Sequence variants of a minibinder against bacterial adenylosuccinate synthetase

Target, adenylosuccinate synthetase: MDIDYGTYPFVTSSNCLAGAASAGAGVGPQMLDYVLGIVKAYTTRVGSGPFPTELFDEVGAGLAERGHEFGSVTGRARRCGWFDAAALKRSIQINGISGMCITKLDVMDGVETINICVGYELPDGGKTDILPCGSDAVEACKPIYETMPGWSESTFGVKSYDALPANAKAYLKRIEEVCGAPVAIVSTGPDREETIVLHHPFA

Starting binder: RRLILVYEGLVVFRLSDDENRLEEFDIDDDVATVVYLDKRTDEFGVGSIDLDRPRRPRRIDRYPYRNANGPREPTIRGDRVYIR

Predicted structure:
């Protein structure tokens, strides 16, 4: 059986180094393995801790409601915020991500303007696209946003990339550009036919 | 080659294409569903990955690839997998 469950001990039990655990997720050459990163079209977190792009306004409340971000098993509310492309870019590099599967794009429908975090402003006024280490240092940073127009059309159930709203395609394209990995799959609904495949993982 | 699924820095699923064929893949409401054919055993594997609890072990349910009518085809619709 070639099936491996992505259990907690797998990542951390390599334990020779914390960085090695992350590098271990991308150990093979990219051309031999395909690593698909599963990412929402917005950011969520469970629990406490710094969240640079967190939203506390009606936009954030809308994301939580439309995205059902109220933990189905535990009942814990998830925190919602803008997509953090700077953080994802770093995660892509560390984990050797070959392509992204963008989920819950339809939750963004109807948002008038959309922000993408492309970097951070440090307390001294410096700018970086890499978050500092440590919870306190991250809390001291401010996100640097690129603002893009939203779309009023529904993306729910859309079956082809070309049928997506122009602004949704621009949003996905910008995510690719900032993060440095292609969007391979866009999930727009519950049925398989509602999954837009741009780059098949085994192609 | 291997397909490796990563969510929040965790490997949540892994599949080798020399022994398996990916049949269906979908994500809905924080559940990733993977259906593959195990070429060695001639069985479908159906895996559900709860992305809300990515550290929990997953079960793989298995079903014969063939029945009296020949090869079967899996389809993901909503929160269910149909094998016909």
């Amino acid at each position: 059986m070639d099936i491996d469950y992505g259990t907690y001990p797998f990542v951390t039990s390599s334990n020779c180094l914390a960085g090695a655990a992350s590098a271990g997720a991308g150990v093979g050459p990219q051309m031999l393995d395909y690593v698909l990163g599963i990412v929402k079209a917005y950011t969520t977190r469970v629990g406490s801790g710094p969240f640079p792009t967190e939203l506390f306004d009606e936009v954030g409340a809308g994301l939580a409601e439309r995205g059902h971000e109220f933990g189905s098993v535990t009942g814990r509310a998830r925190r919602c915020g803008w997509f953090d492309a700077a953080a994802l870019k770093r995660s892509i590099q560390i984990n050797g991500i070959s392509g992204m599967c963008i989920t819950k794009l339809d939750v963004m429908d109807g948002v008038e303007t959309i922000n993408i975090c492309v970097g951070y402003e440090l307390p001294d006024g410096g700018k970086t696209d890499i978050l500092p280490c440590g919870s306190d240092a991250v809390e001291a940073c401010k996100p640097i946003y690129e603002t893009m127009p939203g779309w009023s059309e529904s993306t729910f159930g859309v079956k082809s990339y070309d049928a997506l709203p122009a602004n949704a395609k621009a949003y996905l394209k910008r995510i690719e550009e900032v993060c440095g990995a292609p969007v391979a799959i866009v999930s727009t609904g519950p049925d398989r036919e509602e999954t837009i495949v741009l780059h098949h993982p085994f192609a | 080659r291997r397909l490796i699924l990563v969510y929040e820095g965790l490997v949540v699923f892994r599949l080798s294409d020399d022994e398996n064929r990916l049949e269906e893949f979908d994500i809905d409401d924080d559940v990733a569903t993977v259906v593959y054919l195990d070429k060695r055993t001639d069985e479908f594997g159906v895996g559900s990955i709860d992305l809300d609890r990515p550290r929990r072990p997953r079960r793989i349910d298995r079903y014969p690839y063939r029945n009296a009518n020949g090869p079967r085809e899996p389809t993901i619709r909503g929160d269910r997998v149909y094998i016909r």

All structures and outcomes described here are computed rather than measured, and each effect is judged at the predicted interface.

Trial 1. In the computational screen, the binder mutations Ile27→Val and Asp28→Trp are predicted to strengthen binding. In strand 3, Val27 keeps isoleucine's contacts with target Ile38, Thr103 and Ser187 and adds Cys101. Asp28 lies against target Pro190, whereas Trp28 also covers Phe156, Thr188 and Gly189. The broad indole plausibly buries more of these loops, although neither mutation is tested alone. This variant replaces the starting binder as the baseline for comparison.

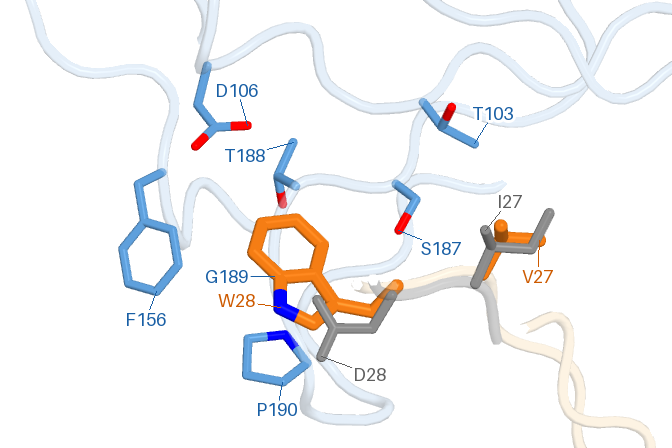
Ile27→Val and Asp28→Trp near target Thr103, Phe156 and Pro190, with old side chains gray, new ones orange and target residues blue. The close-ups each come from a single predicted structure, whose polar contacts are dashed; the text follows the consensus of the predictions, so the two can differ.

Trial 2. The variant with Val27→Leu and Arg77→Asp is expected to bind far worse. It cannot be placed reliably, so its contacts are unknown. In the baseline, Val27 sits against target Ile38, Cys101 and Thr103, and Arg77 in strand 7 forms a salt bridge with target Asp191. Leucine may fit poorly, and aspartate may repel arginine's former partner.

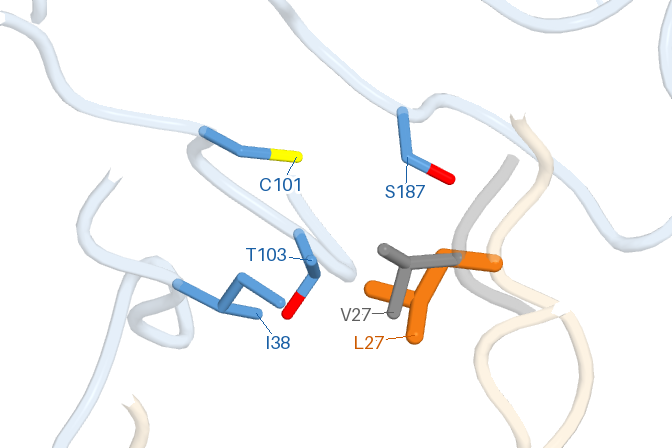
Val27→Leu beside target Ile38, Cys101 and Thr103.

Trial 3. The modelled effect of Ile4→Tyr with Asp26→Asn is a weaker interaction. Tyr4 preserves isoleucine's contacts in strand 1, including backbone pairing with target Tyr34 and Leu36. Asn26 still hydrogen-bonds to target Thr195 but exchanges Ser187 for the backbone of Gly189 and Pro190. The binder shifts, and its Asp30 loses a salt bridge to target Arg78. Either mutation could be responsible.

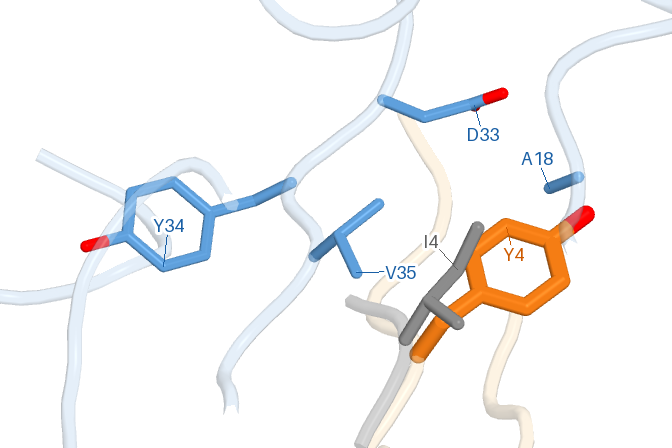
Ile4→Tyr beside target Asp33, Tyr34 and Val35.

Trial 4. In the screen, Arg1→Leu is predicted to weaken binding. At the binder's N-terminus, leucine still touches target Leu32 and Phe202 and adds Asp33, but arginine's hydrogen bond to the target Ala203 backbone disappears. The extra packing apparently does not compensate for this polar contact.

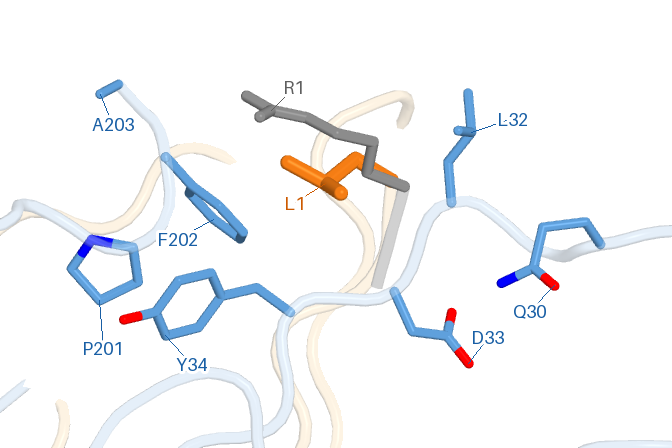
Arg1→Leu near target Leu32, Phe202 and Ala203.

Trial 5. The variant with Leu15→His and Val27→Ser is predicted to bind far worse, and no dependable complex emerges. Leu15 in strand 2 only grazes target Phe202 in the baseline, while Val27 rests on target Ile38, Cys101 and Thr103. A small polar serine probably covers that largely nonpolar patch poorly, although histidine may also contribute.

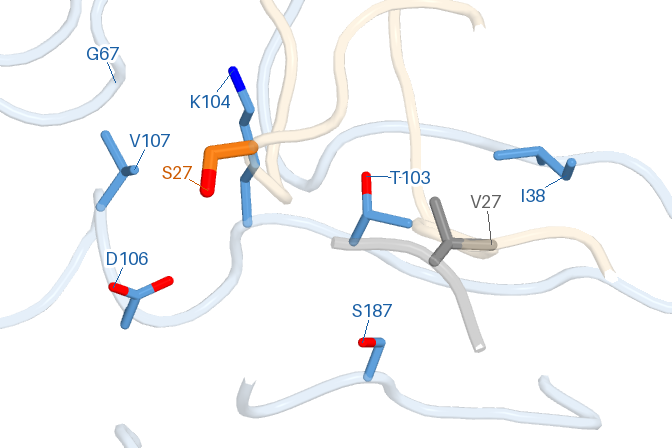
Val27→Ser, superimposed on the baseline pose, near target Ile38, Thr103 and Ser187.

Trial 6. The computed effect of Phe25→Val with Arg53→Leu is a weaker interaction. Phe25 in strand 3 lies against target Leu36 and Ile185, whereas valine merely brushes target Thr195, presumably lacking the ring's reach. Binder loop residue 53 also loses its contact with target Val73, so the cost cannot be assigned to one position.

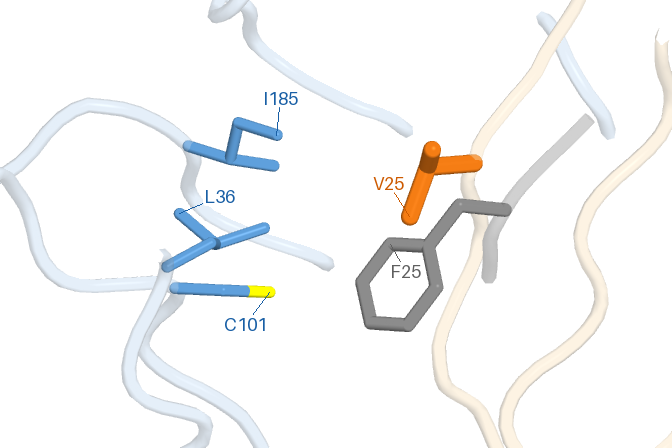
Phe25→Val near target Leu36, Cys101 and Ile185.

Trial 7. In the screen, Phe25→Trp is predicted to weaken binding. Tryptophan keeps target Ile185 and reaches Arg192, Val197 and His200, but leaves Leu36. The binder moves, and its Asp26 loses the hydrogen bond to target Ser187. Together with trial 6, this suggests that phenylalanine's size suits this hydrophobic site.

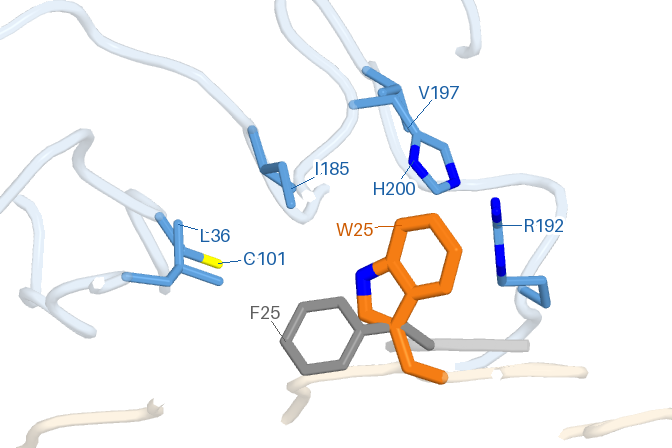
Phe25→Trp among target Leu36, Ile185, Arg192 and His200.

Trial 8. The variant with Leu5→Tyr and Gly9→Val is expected to bind far worse, and its placement is uncertain. In the baseline, Leu5 in strand 1 meets target Leu36 and Ile38, and loop residue Gly9 skims target Tyr8 and Asn95. Tyrosine may crowd the paired strands, or valine may strain a loop that needs glycine's flexibility.

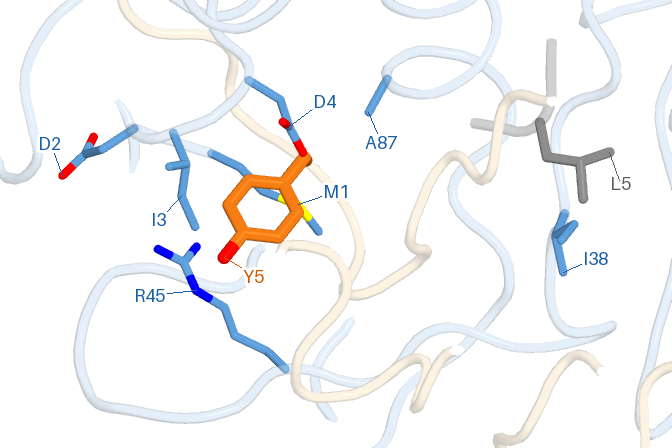
Leu5→Tyr, superimposed on the baseline pose, near target Ile3, Ile38 and Arg45.

Trial 9. The modelled effect of Asp26→Leu is a stronger interaction. This strand 3 residue gives up hydrogen bonds to target Ser187 and Thr195 and instead rests against Pro190 and Asp191 as the binder shifts. Covering the proline and removing a negative charge near target Asp191 may outweigh the lost bonds. Leu26 joins the baseline.

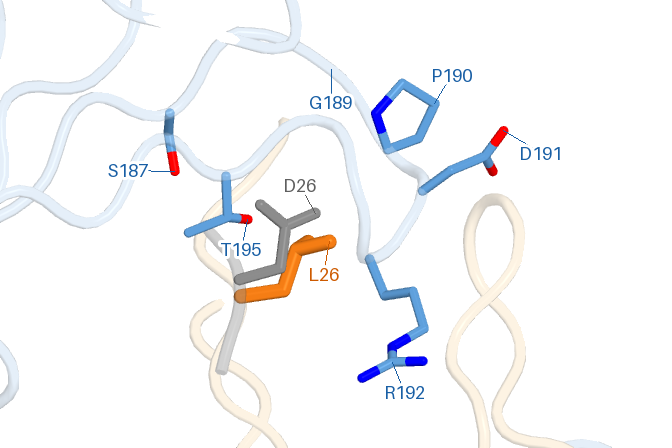
Asp26→Leu near target Ser187, Pro190, Asp191 and Thr195.

Trial 10. In the screen, Arg56→Asp with Pro57→Asp is predicted to weaken binding. Neither loop position contacts the target consistently, before or after. The binder shifts and its Phe25 leaves target Cys101, but direct contacts do not explain the result.

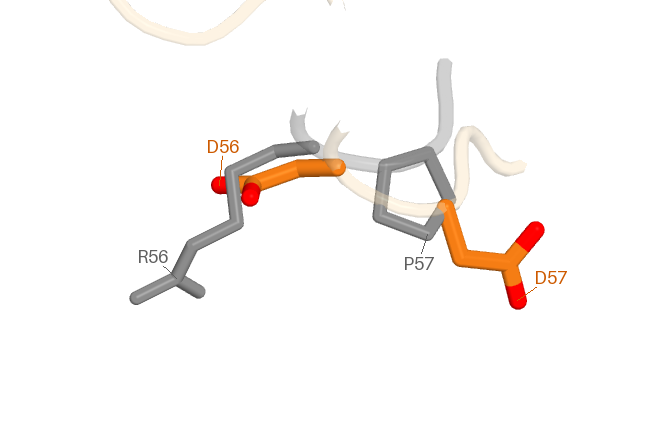
Arg56→Asp and Pro57→Asp, with the old binder superimposed on the new pose and no target residue close enough to draw.

Trial 11. The variant with Trp28→Asp and Arg80→Gly is predicted to bind worse. Asp28 retains target Gly189 and Pro190 but loses Phe156 and Thr188, and binder Val27 loses its backbone hydrogen bond to target Ser187. Position 80 makes no lasting target contact in either form. As in trial 1, a large aromatic at position 28 appears useful, although glycine could also loosen strand 8.

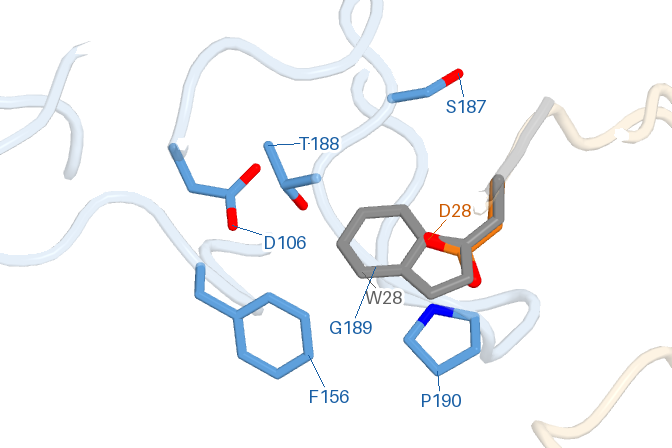
Trp28→Asp near target Phe156, Thr188 and Pro190.

Trial 12. The computed effect of Arg2→Lys is an essentially unchanged interaction. Lysine loses the salt bridge to target Asp33 but still lies against it, gains a backbone hydrogen bond to it, and stays paired with target Tyr34. Backbone pairing may matter more here than the choice of basic side chain. The baseline keeps Arg2.

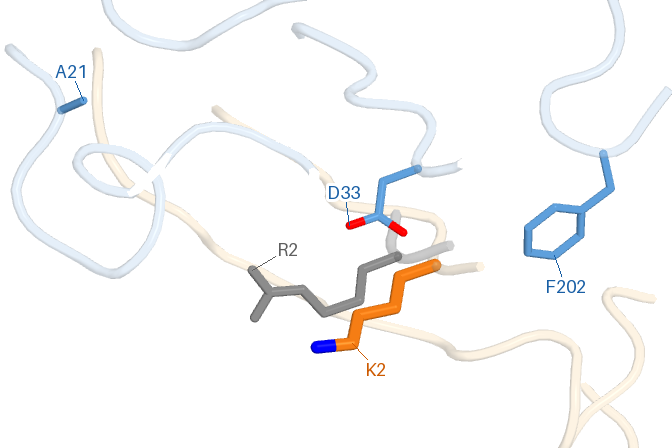
Arg2→Lys near target Asp33 and Phe202.

Trial 13. In the screen, Asp17→Leu with Asp79→Asn is predicted to strengthen binding. Both lie in binder loops. Position 17 loses its contact with target Phe202, while position 79, previously unengaged, forms a main-chain hydrogen bond with target Pro190. Removing a charge near target Asp191 and Glu193 may let this loop settle, although the mutations are not tested separately. Both enter the baseline.

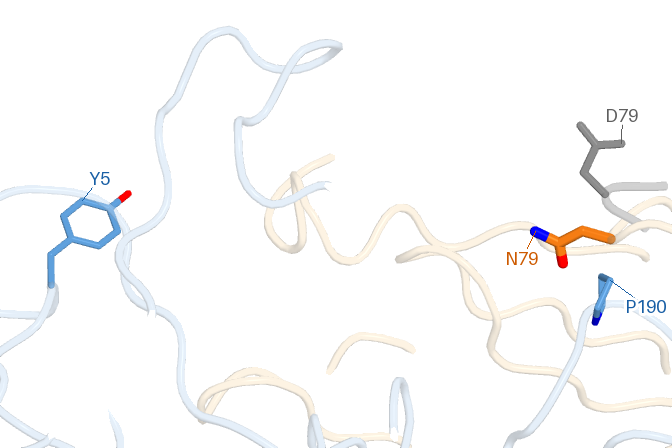
Asp79→Asn near target Tyr5 and Pro190.

Trial 14. The variant with Val27→His and Asn79→Ile is expected to bind far worse, and it yields no trustworthy bound structure. Histidine may be too bulky and polar for valine's place against target Ile38, Cys101 and Thr103. The β-branched isoleucine may also disturb the loop's backbone bond to target Pro190.

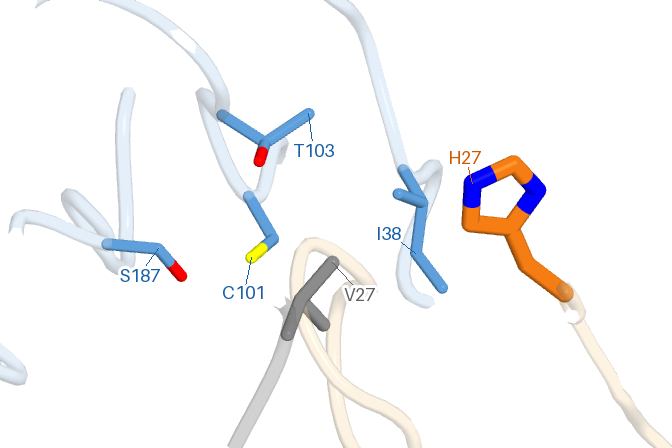
Val27→His, superimposed on the baseline pose, beside target Ile38, Cys101 and Thr103.

Trial 15. The modelled effect of Tyr7→Pro with Glu24→Phe is a far weaker interaction, with no reliable placement. In the baseline, Tyr7 touches target Ile38, and Glu24 in strand 3 forms a salt bridge with target Arg192. Proline lacks an amide hydrogen and may distort strand 1, while phenylalanine cannot form the charge pair.

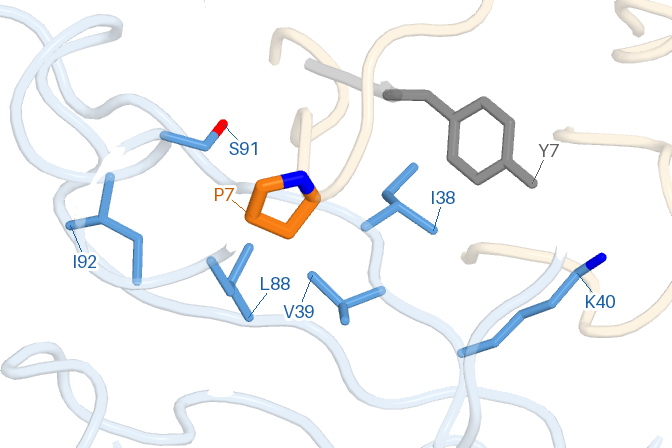
Tyr7→Pro, superimposed on the baseline pose, near target Ile38, Val39 and Lys40.

Trial 16. In the screen, Arg77→Gln is predicted to leave binding about the same. Salt bridges to target Asp191 and Glu193 give way to packing against the former and a hydrogen bond to the latter. A neutral polar side chain thus seems adequate beside this acidic loop. The baseline keeps Arg77.

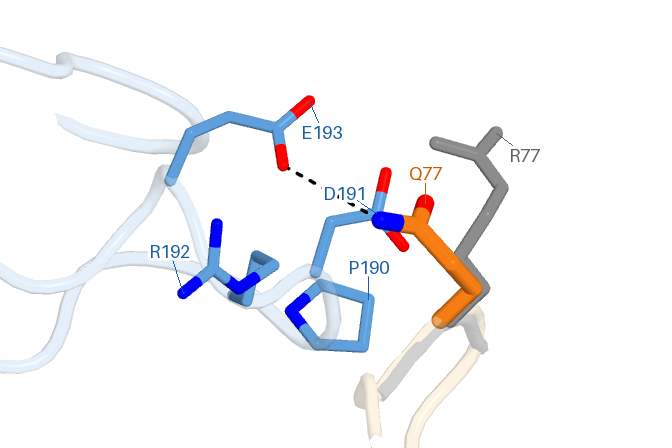
Arg77→Gln beside target Asp191 and Glu193.

The best design carries Asp17→Leu, Asp26→Leu, Ile27→Val, Asp28→Trp and Asp79→Asn, and is predicted to bind far better than the starting binder, with a confidently modelled interface.

Its sequence is: RRLILVYEGLVVFRLSLDENRLEEFLVWDDVATVVYLDKRTDEFGVGSIDLDRPRRPRRIDRYPYRNANGPREPTIRGNRVYIR

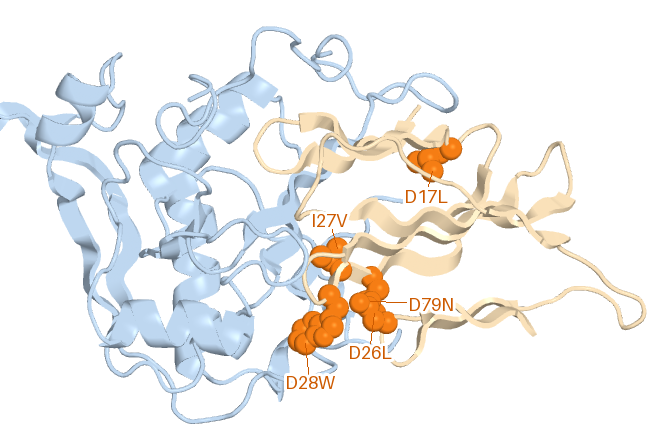
The final complex, with the target pale blue, the binder pale orange and side chains that differ from the start as orange spheres.

The predictions favor an interface carried by binder strands 1 and 3. In strand 1, residues 2, 4 and 6 pair through their backbones with target Tyr34, Leu36 and Ile38. In strand 3, the preference is for a hydrophobic run: phenylalanine at 25 against target Leu36 and Ile185, leucine at 26 against target Pro190, compact valine at 27 against target Ile38, Cys101 and Thr103, and tryptophan at 28 reaching target Phe156. Around this core, acidic binder residues 24, 30 and 52 meet basic target residues, position 1 prefers arginine to leucine, position 2 accepts arginine or lysine, and position 77 accepts arginine or glutamine.

The predictions disfavor tryptophan at 25. On the less certain evidence of paired mutations, they also argue against valine at 25, leucine, serine or histidine at 27, aspartate at 28 or 77, and new tyrosines or proline in strand 1.